Student: The target is the phosphate-specific transport system accessory protein PhoU.

Target sequence: MTTDLRKIVTVMKASADLERIGDHAVSIAKSTIKVKGKKHDADIETAIAETALKVMDMVKEVLDAYVVLDAERAREIAARDTQIDAAAKNIYENCIEQMKQDPEIVLGGTNYMRISTYLERIGDYVTNISEWIIYLDSGEVVELNVHHKI

Starting minibinder: MIFEALVAAFRVYREAAETGDEEGYEKALREVEERLEREAEETGDPEERREYYRSIRVVKSIRKILASFALLLVFLFR

Structure prediction before any mutation:
């Protein structure tokens, strides 16, 4: 198969994944706005901010790896998704625990849970882009992200 | 063509994320988008036009990412 065909397929697929990242980023912004005027939890917000910075770094780095077609870098970036999955799970569980202790945090906490889910999904789309970088570099179809889309 | 446009859009996103100058890079991304729109209208080739519009959607997606994460981080780091 020619390199030009792999480039075309990869660009179409990677751009679709990036569009999904953009859509989920908008959903994060909408949920963020919904927390305004509601009771906040500073510890949960700190965890969200730390997770968001890691996801942002992963998005930036996978785009850099795409530009230079660095498949080894793409694998390293995708491996960091397990950290995002774990952080998102911890945020989700902490939201539930705080709702049990303080019903006034339910409305804010529901939106924190949404934000953590959207961050996790963005991490998943980053691993898809990593798979496309690997495909473009070698022609190998790999799966770097299994069983964590819930 | 579309591969090169996607790469150019990714480079603009990378620079904006590194410098933190989101308003300056939002303006730059809008200018790229407007240039691509003009080029899409100037081409007589329907396949080229479709590729330009795909590139425009990529730029729009990068703008969404930057604006949305900026909102979140400003809210959380107050």
């Amino acid at each position: 198969m020619t390199t030009d065909l792999r480039k075309i397929v990869t660009v179409m697929k990677a751009s679709a994944d990036l569009e999904r990242i953009g859509d989920h980023a908008v959903s994060i912004a909408k949920s963020t706005i919904k927390v305004k005027g509601k009771k906040h939890d500073a510890d949960i917000e700190t965890a969200i901010a730390e997770t968001a910075l890691k996801v942002m770094d992963m998005v930036k780095e996978v785009l850099d790896a795409y530009v230079v077609l660095d498949a080894e870098r793409a694998r390293e970036i995708a491996a960091r998704d397990t950290q995002i999955d774990a952080a998102a799970k911890n945020i989700y569980e902490n939201c539930i625990e705080q709702m049990k202790q303080d019903p006034e945090i339910v409305l804010g906490g529901t939106n924190y849970m949404r934000i953590s889910t959207y961050l996790e999904r963005i991490g998943d789309y980053v691993t898809n882009i990593s798979e496309w970088i690997i495909y473009l570099d070698s022609g190998e179809v790999v799966e770097l992200n299994v069983h964590h889309k819930i | 063509m579309i591969f090169e446009a996607l790469v150019a859009a990714f480079r603009v996103y990378r620079e904006a994320a590194e410098t933190g100058d989101e308003e300056g890079y939002e303006k730059a991304l809008r200018e790229v988008e407007e240039r691509l729109e003009r080029e899409a209208e100037e081409t007589g080739d329907p396949e080229e036009r479709r590729e330009y519009y795909r590139s425009i959607r990529v730029v729009k997606s990068i703008r969404k990412i930057l604006a949305s994460f900026a909102l979140l981080l400003v809210f959380l780091f107050r």

None of these binders has been made or tested, so every structure and binding effect is a prediction.

Does binding survive the binder mutations F3A, F69L and L76W intact?

Tutor: No, it is predicted to weaken, and no reliable binding mode emerges. In the parent, binder Phe69 nestles among target Ala25, Ile28, Ala52, Val55, Met56, Leu119 and Ile122. Leucine may underfill this hydrophobic pocket, though either other mutation could contribute.

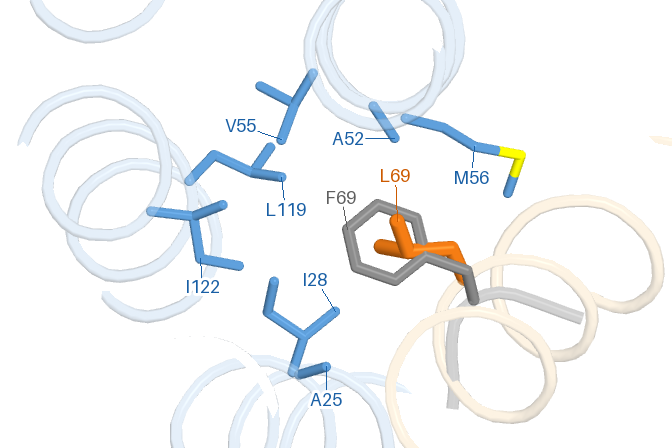
F69L, with the old side chain gray, the new one orange, and target residues including Ala25, Met56 and Leu119 blue. Dashes in these pictures mark polar contacts in a single prediction; only those that persist from model to model count as bonds in the text.

Student: Does F10M with F69Y improve binding, or is it a liability?

Tutor: It's a severe predicted liability, again leaving the binder's placement uncertain. Tyrosine would bring a hydroxyl into that oily pocket, a plausible cost, but F10M also alters a contact with target Leu63.

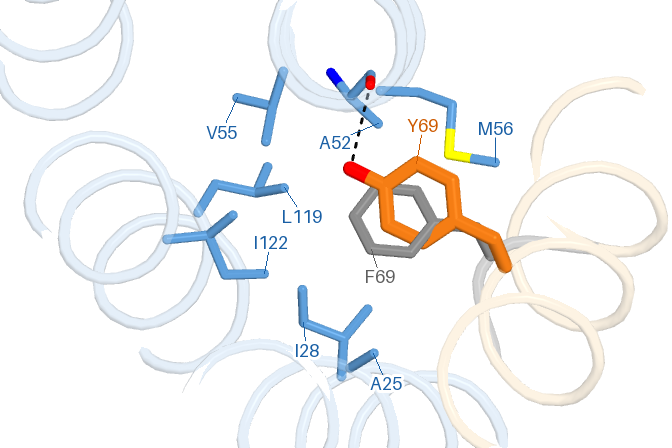
F69Y among target residues including Val55, Met56 and Ile122.

Student: Do L73F and L76F make a better or a worse binder?

Tutor: A better binder, by prediction. Binder Phe73 keeps target Leu53 and adds Ala52. Binder Phe76 keeps target Glu45 and Ile48, leaves Ala49, and reaches Thr32, Tyr112 and Ile115. The rings probably fill space that the leucines leave open. This design becomes the parent.

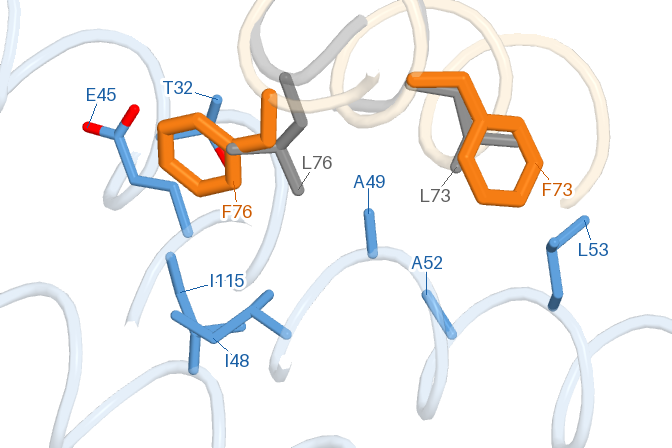
L76F and L73F beside target residues including Thr32, Ile48, Leu53 and Ile115.

Student: Quick check on Y13F with F73L: gain, loss, or wash?

Tutor: A predicted wash, so the parent stays. Binder Phe13 adds target Met56, while Leu73 trades target Ala52 for Ala49. This suggests that L76F supplies most of the earlier gain, unless Y13F is masking a loss.

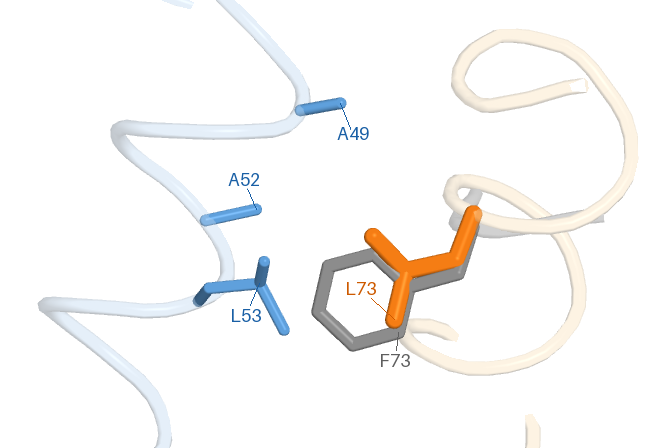
F73L beside target Ala49, Ala52 and Leu53.

Student: Would F10L, L72F and R78A help or hurt the interaction?

Tutor: Hurt, and badly, in the prediction. Binder Phe72 adds target Ile28, Thr32 and Ile48, but binder Ser68 loses its hydrogen bond to the backbone of target Ala25. The ring may wedge the helix out of position, although its effect isn't isolated.

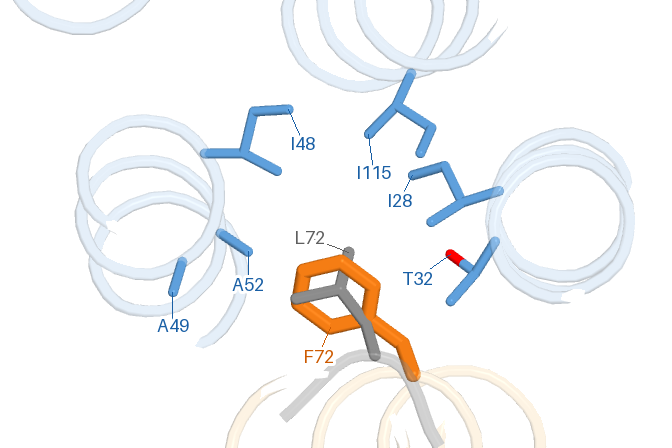
L72F near target residues including Ile28, Thr32 and Ile48.

Student: Does binding survive Y13Q, I62V and L72Y intact?

Tutor: No, predicted binding weakens sharply, with no dependable structure to inspect. The parent's Leu72 lies against target Ala49 and Ala52, where a bulky, polar-tipped ring may not fit. The other mutations remain suspects too.

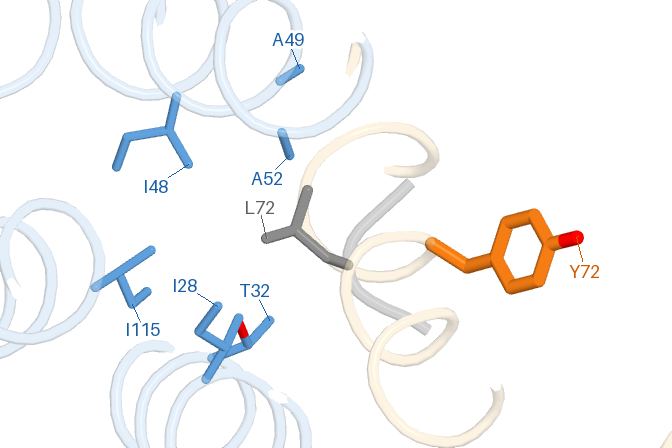
L72Y near target residues including Ile48, Ala49 and Ala52.

Student: Do I2K and F69I improve binding, or are they a liability?

Tutor: They're a major liability, as modelled. Binder Lys2 loses isoleucine's contact with target Val11, and Ile69 only grazes target Met56. Branched isoleucine apparently can't reach into the pocket as phenylalanine does. Either loss could matter.

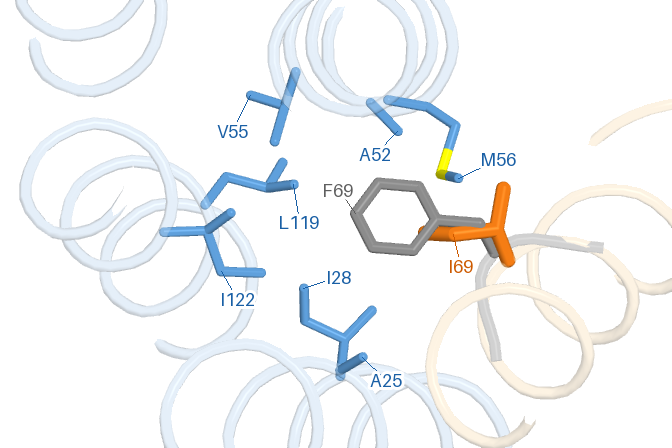
F69I with target residues including Ala25, Met56 and Leu119.

Student: Is the binder better or worse with F10Y, R57Y and R78K?

Tutor: Predicted to be worse. Binder Tyr10 adds contact with target Asp64, but replacing binder Arg57 removes a salt bridge to target Glu19. That lost charge pairing is a likely cause; binder position 78 makes no lasting contact either way.

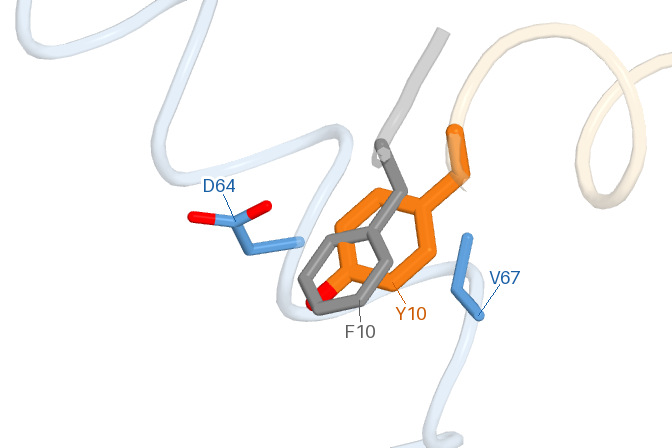
F10Y beside target Asp64 and Val67.

Student: S61Y with F77I: gain, loss, or wash?

Tutor: A computed loss. Binder Tyr61 settles against target Leu18 and Glu19, perhaps displacing binder Arg57, whose salt bridge disappears. Binder Ile77 also loses phenylalanine's reach to target Leu53.

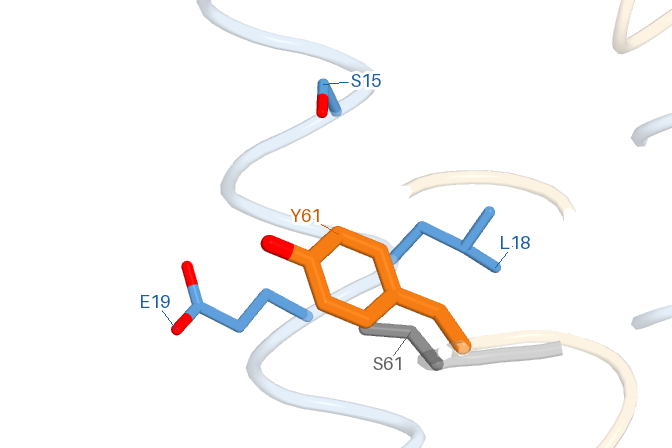
S61Y beside target Ser15, Leu18 and Glu19.

Student: Would F10M and E47A help or hurt?

Tutor: They are predicted to help, and both carry forward into the new parent. Binder Met10 touches target Leu63 as well as Val67, so its flexible chain may follow this hydrophobic surface better than a ring. Binder Ala47 makes no stable target contact but could help by favoring the helix.

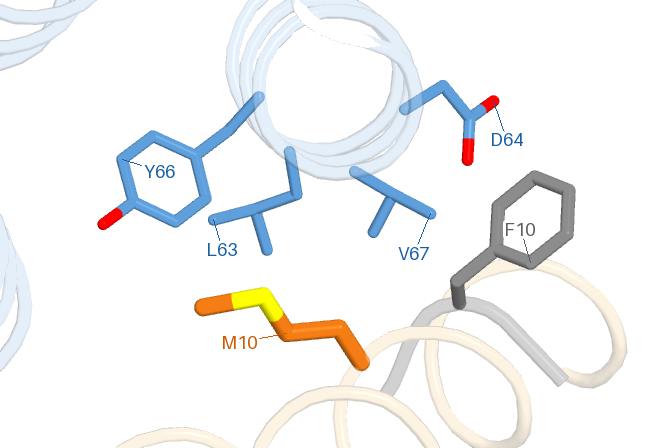
F10M beside target Leu63, Asp64, Tyr66 and Val67.

Student: Does binding survive M1N and R14K intact?

Tutor: No, it is expected to weaken. Binder Arg14 forms a salt bridge with target Asp64 that the shorter lysine doesn't keep. That may contribute, but M1N, though it makes no regular target contact, can't be excluded.

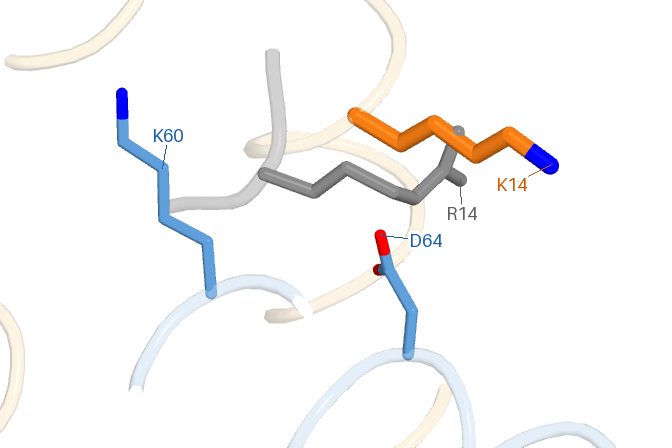
R14K near target Lys60 and Asp64.

Student: Do Y13L, E18D and R30K improve binding, or are they a liability?

Tutor: They improve predicted binding, and this design becomes the parent. Binder Leu13 gives up tyrosine's contact with target Lys60, and neither other position engages the target consistently. The contacts don't explain the gain.

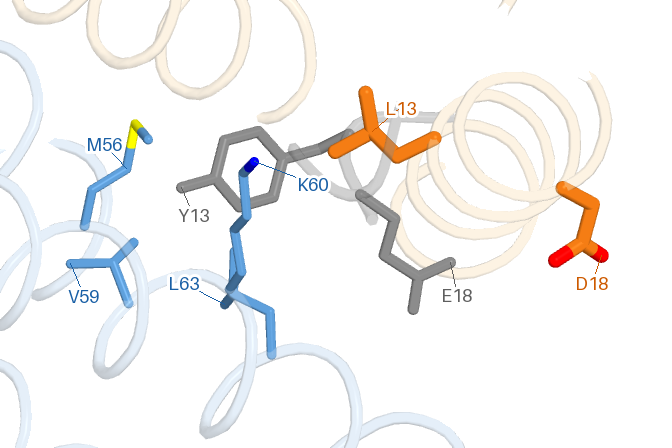
Y13L and E18D, with target Met56, Val59, Lys60 and Leu63.

Student: Do V58S, F73Y and F75Y make a better or a worse binder?

Tutor: A worse one, by prediction. Binder Tyr73 loses target Met56, perhaps because its hydroxyl suits that nonpolar patch poorly. Binder Ser58 and Tyr75 keep their predecessors' neighbors, while contacts along the binder's first helix shift, so the cause is uncertain.

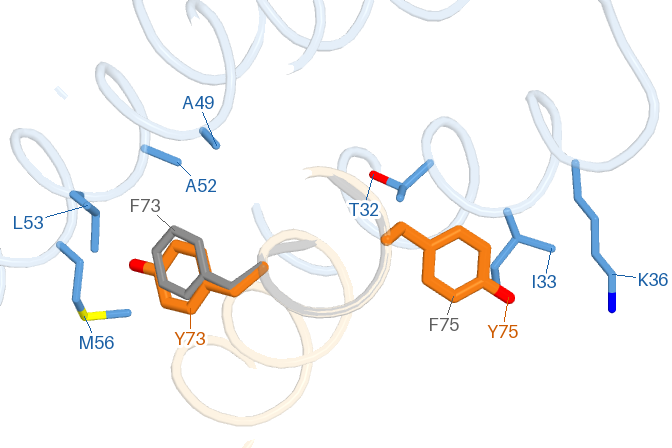
F73Y and F75Y near target residues including Thr32, Ile33, Leu53 and Met56.

Student: Quick check on R14K, K27G and F75S: gain, loss, or wash?

Tutor: A wash in the prediction, so the parent is unchanged. The salt bridge to target Asp64 goes again, and binder Ser75 only brushes the target, where phenylalanine rests on its Thr32 and Ile33. Neither interaction seems essential, which cautions against blaming the earlier loss on R14K alone.

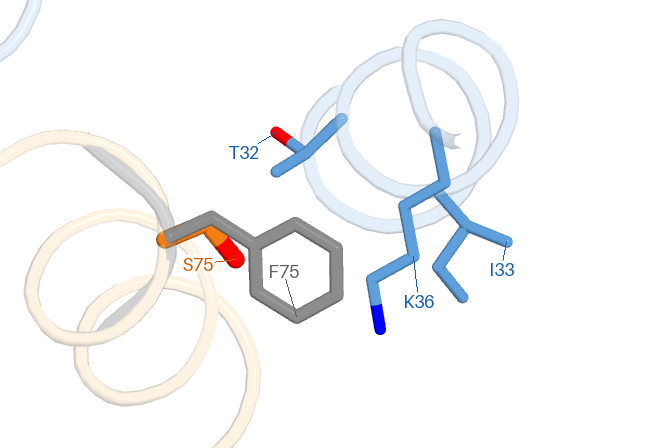
F75S near target Thr32, Ile33 and Lys36.

Student: Would F3M and A70G help or hurt?

Tutor: Neither, really: predicted binding is comparable, and the parent stays. Binder Met3 covers target Tyr66 and Val67 as phenylalanine does, suggesting that a ring is optional there. Binder position 70 has no persistent target contact before or after.

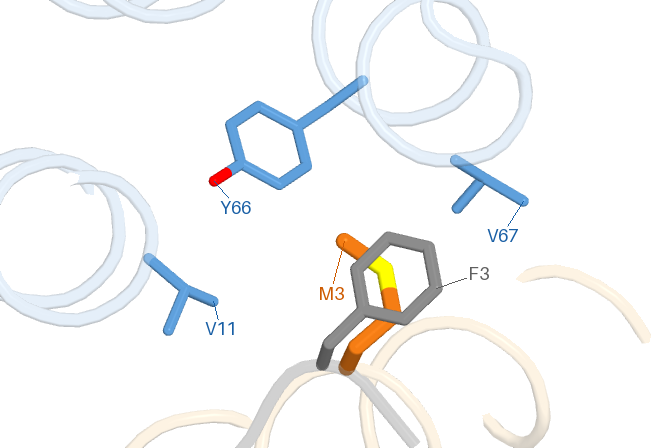
F3M near target Val11, Tyr66 and Val67.

Student: Does binding survive M10F and L72Y intact?

Tutor: No, it weakens greatly in the prediction, and the binder can't be placed reliably. Earlier parents dock with Phe10, so suspicion falls on Tyr72, which may crowd target Ile48, Ala49 and Ala52.

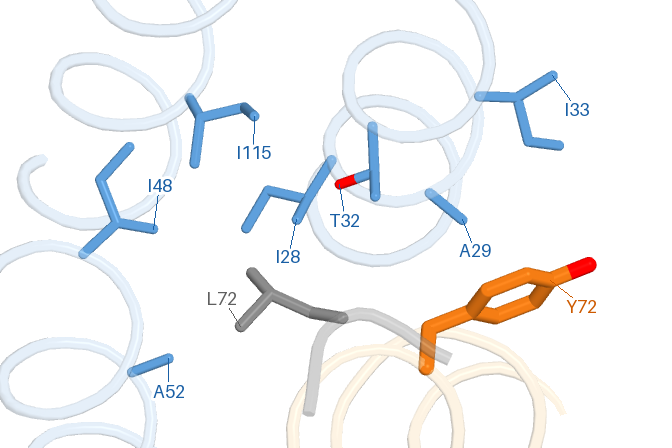
L72Y among target residues including Ile28, Thr32, Ile48 and Ala52.

Student: Do L71P and L72I improve binding, or are they a liability?

Tutor: A large predicted liability. Binder Ile72 adds target Ile28 and Thr32, but Pro71 loses target Ile33, and binder Ser68 loses its hydrogen bond. Proline lacks the backbone hydrogen that a helix relies on and probably distorts this one; isoleucine's branching may add strain.

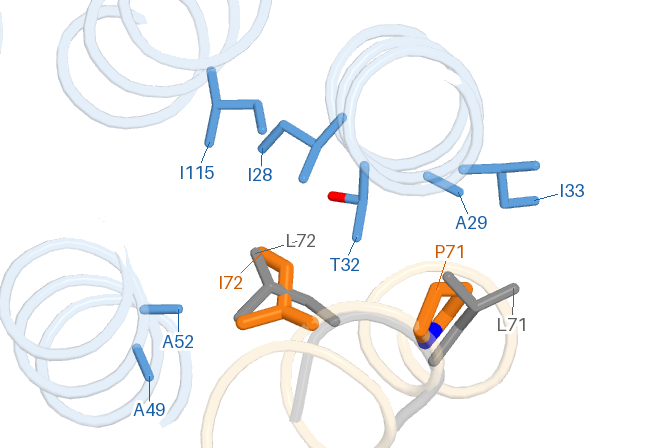
L72I and L71P near target residues including Ile28, Ala29, Thr32 and Ile33.

Student: Is the binder better or worse with F3G and F75W?

Tutor: Much worse, as computed. Binder Gly3 loses target Tyr66 and Val67, and nearby binder Leu6 loses target Leu63 and Val67. Glycine probably leaves a gap and loosens the helix. Binder Trp75 adds target Lys36, but its bulk may carry a cost too.

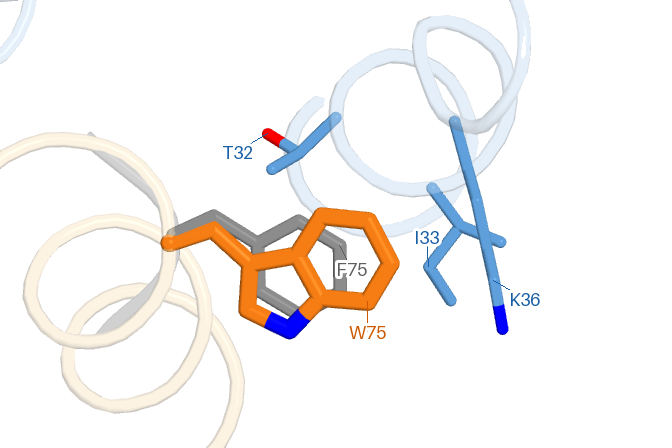
F75W beside target Thr32, Ile33 and Lys36.

Student: V58L, L66E and F75Q: gain, loss, or wash?

Tutor: A heavy predicted loss, despite new contacts. Binder Leu58 rests on target Ser15 and Leu18, Glu66 forms a salt bridge with target Lys60, and Gln75 hydrogen-bonds to the backbone of target Thr32. Stripping water from a glutamate beside target Met56 may cost more than these repay, but the contacts alone don't settle it.

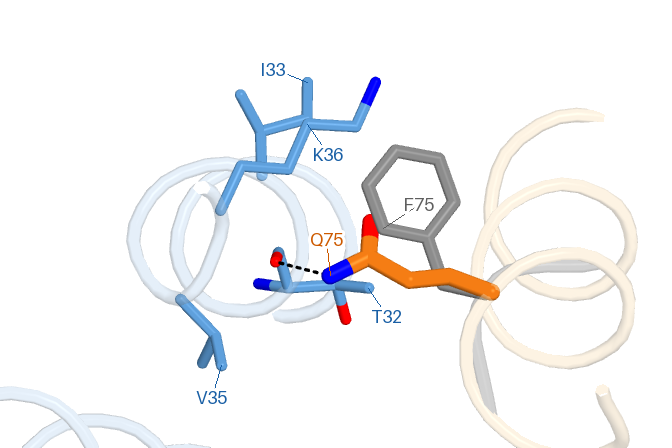
F75Q beside target Thr32, Ile33, Val35 and Lys36.

Student: Which design is best overall?

Tutor: The one carrying F10M, Y13L, E18D, R30K, E47A, L73F and L76F. It is predicted to bind far better than the start, with a confidently modelled interface.

Final sequence: MIFEALVAAMRVLREAADTGDEEGYEKALKEVEERLEREAEETGDPAERREYYRSIRVVKSIRKILASFALLFVFFFR

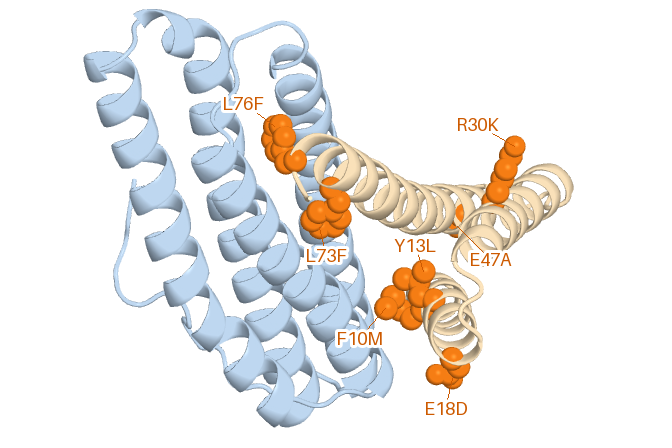
The final complex, with the target pale blue, the binder pale orange, and side chains that differ from the start as orange spheres.

Student: What does this target want from a binder?

Tutor: The predictions favor a closely fitted hydrophobic face on the binder's third helix. That means Phe69 in the pocket around target Met56, Leu119 and Ile122, Leu72 against target Ala49 and Ala52, and Phe76 reaching target Tyr112 and Ile115. Binder position 73 appears to accept phenylalanine or leucine.

On the first helix, they favor phenylalanine or methionine at position 3 and methionine at 10, covering target Leu63, Tyr66 and Val67. Among polar contacts, binder Arg57 with target Glu19 and binder Ser68 with the backbone of target Ala25 look worth keeping, while binder Arg14 seems more negotiable.

Every design that replaces binder Phe69 or Leu72 is predicted to bind worse, though each has other mutations too. The predictions also argue against glycine at 3, tyrosine at 61, glutamate at 66 and proline at 71. Added contacts seem of little use when they disturb the packing and polar pairs already in place.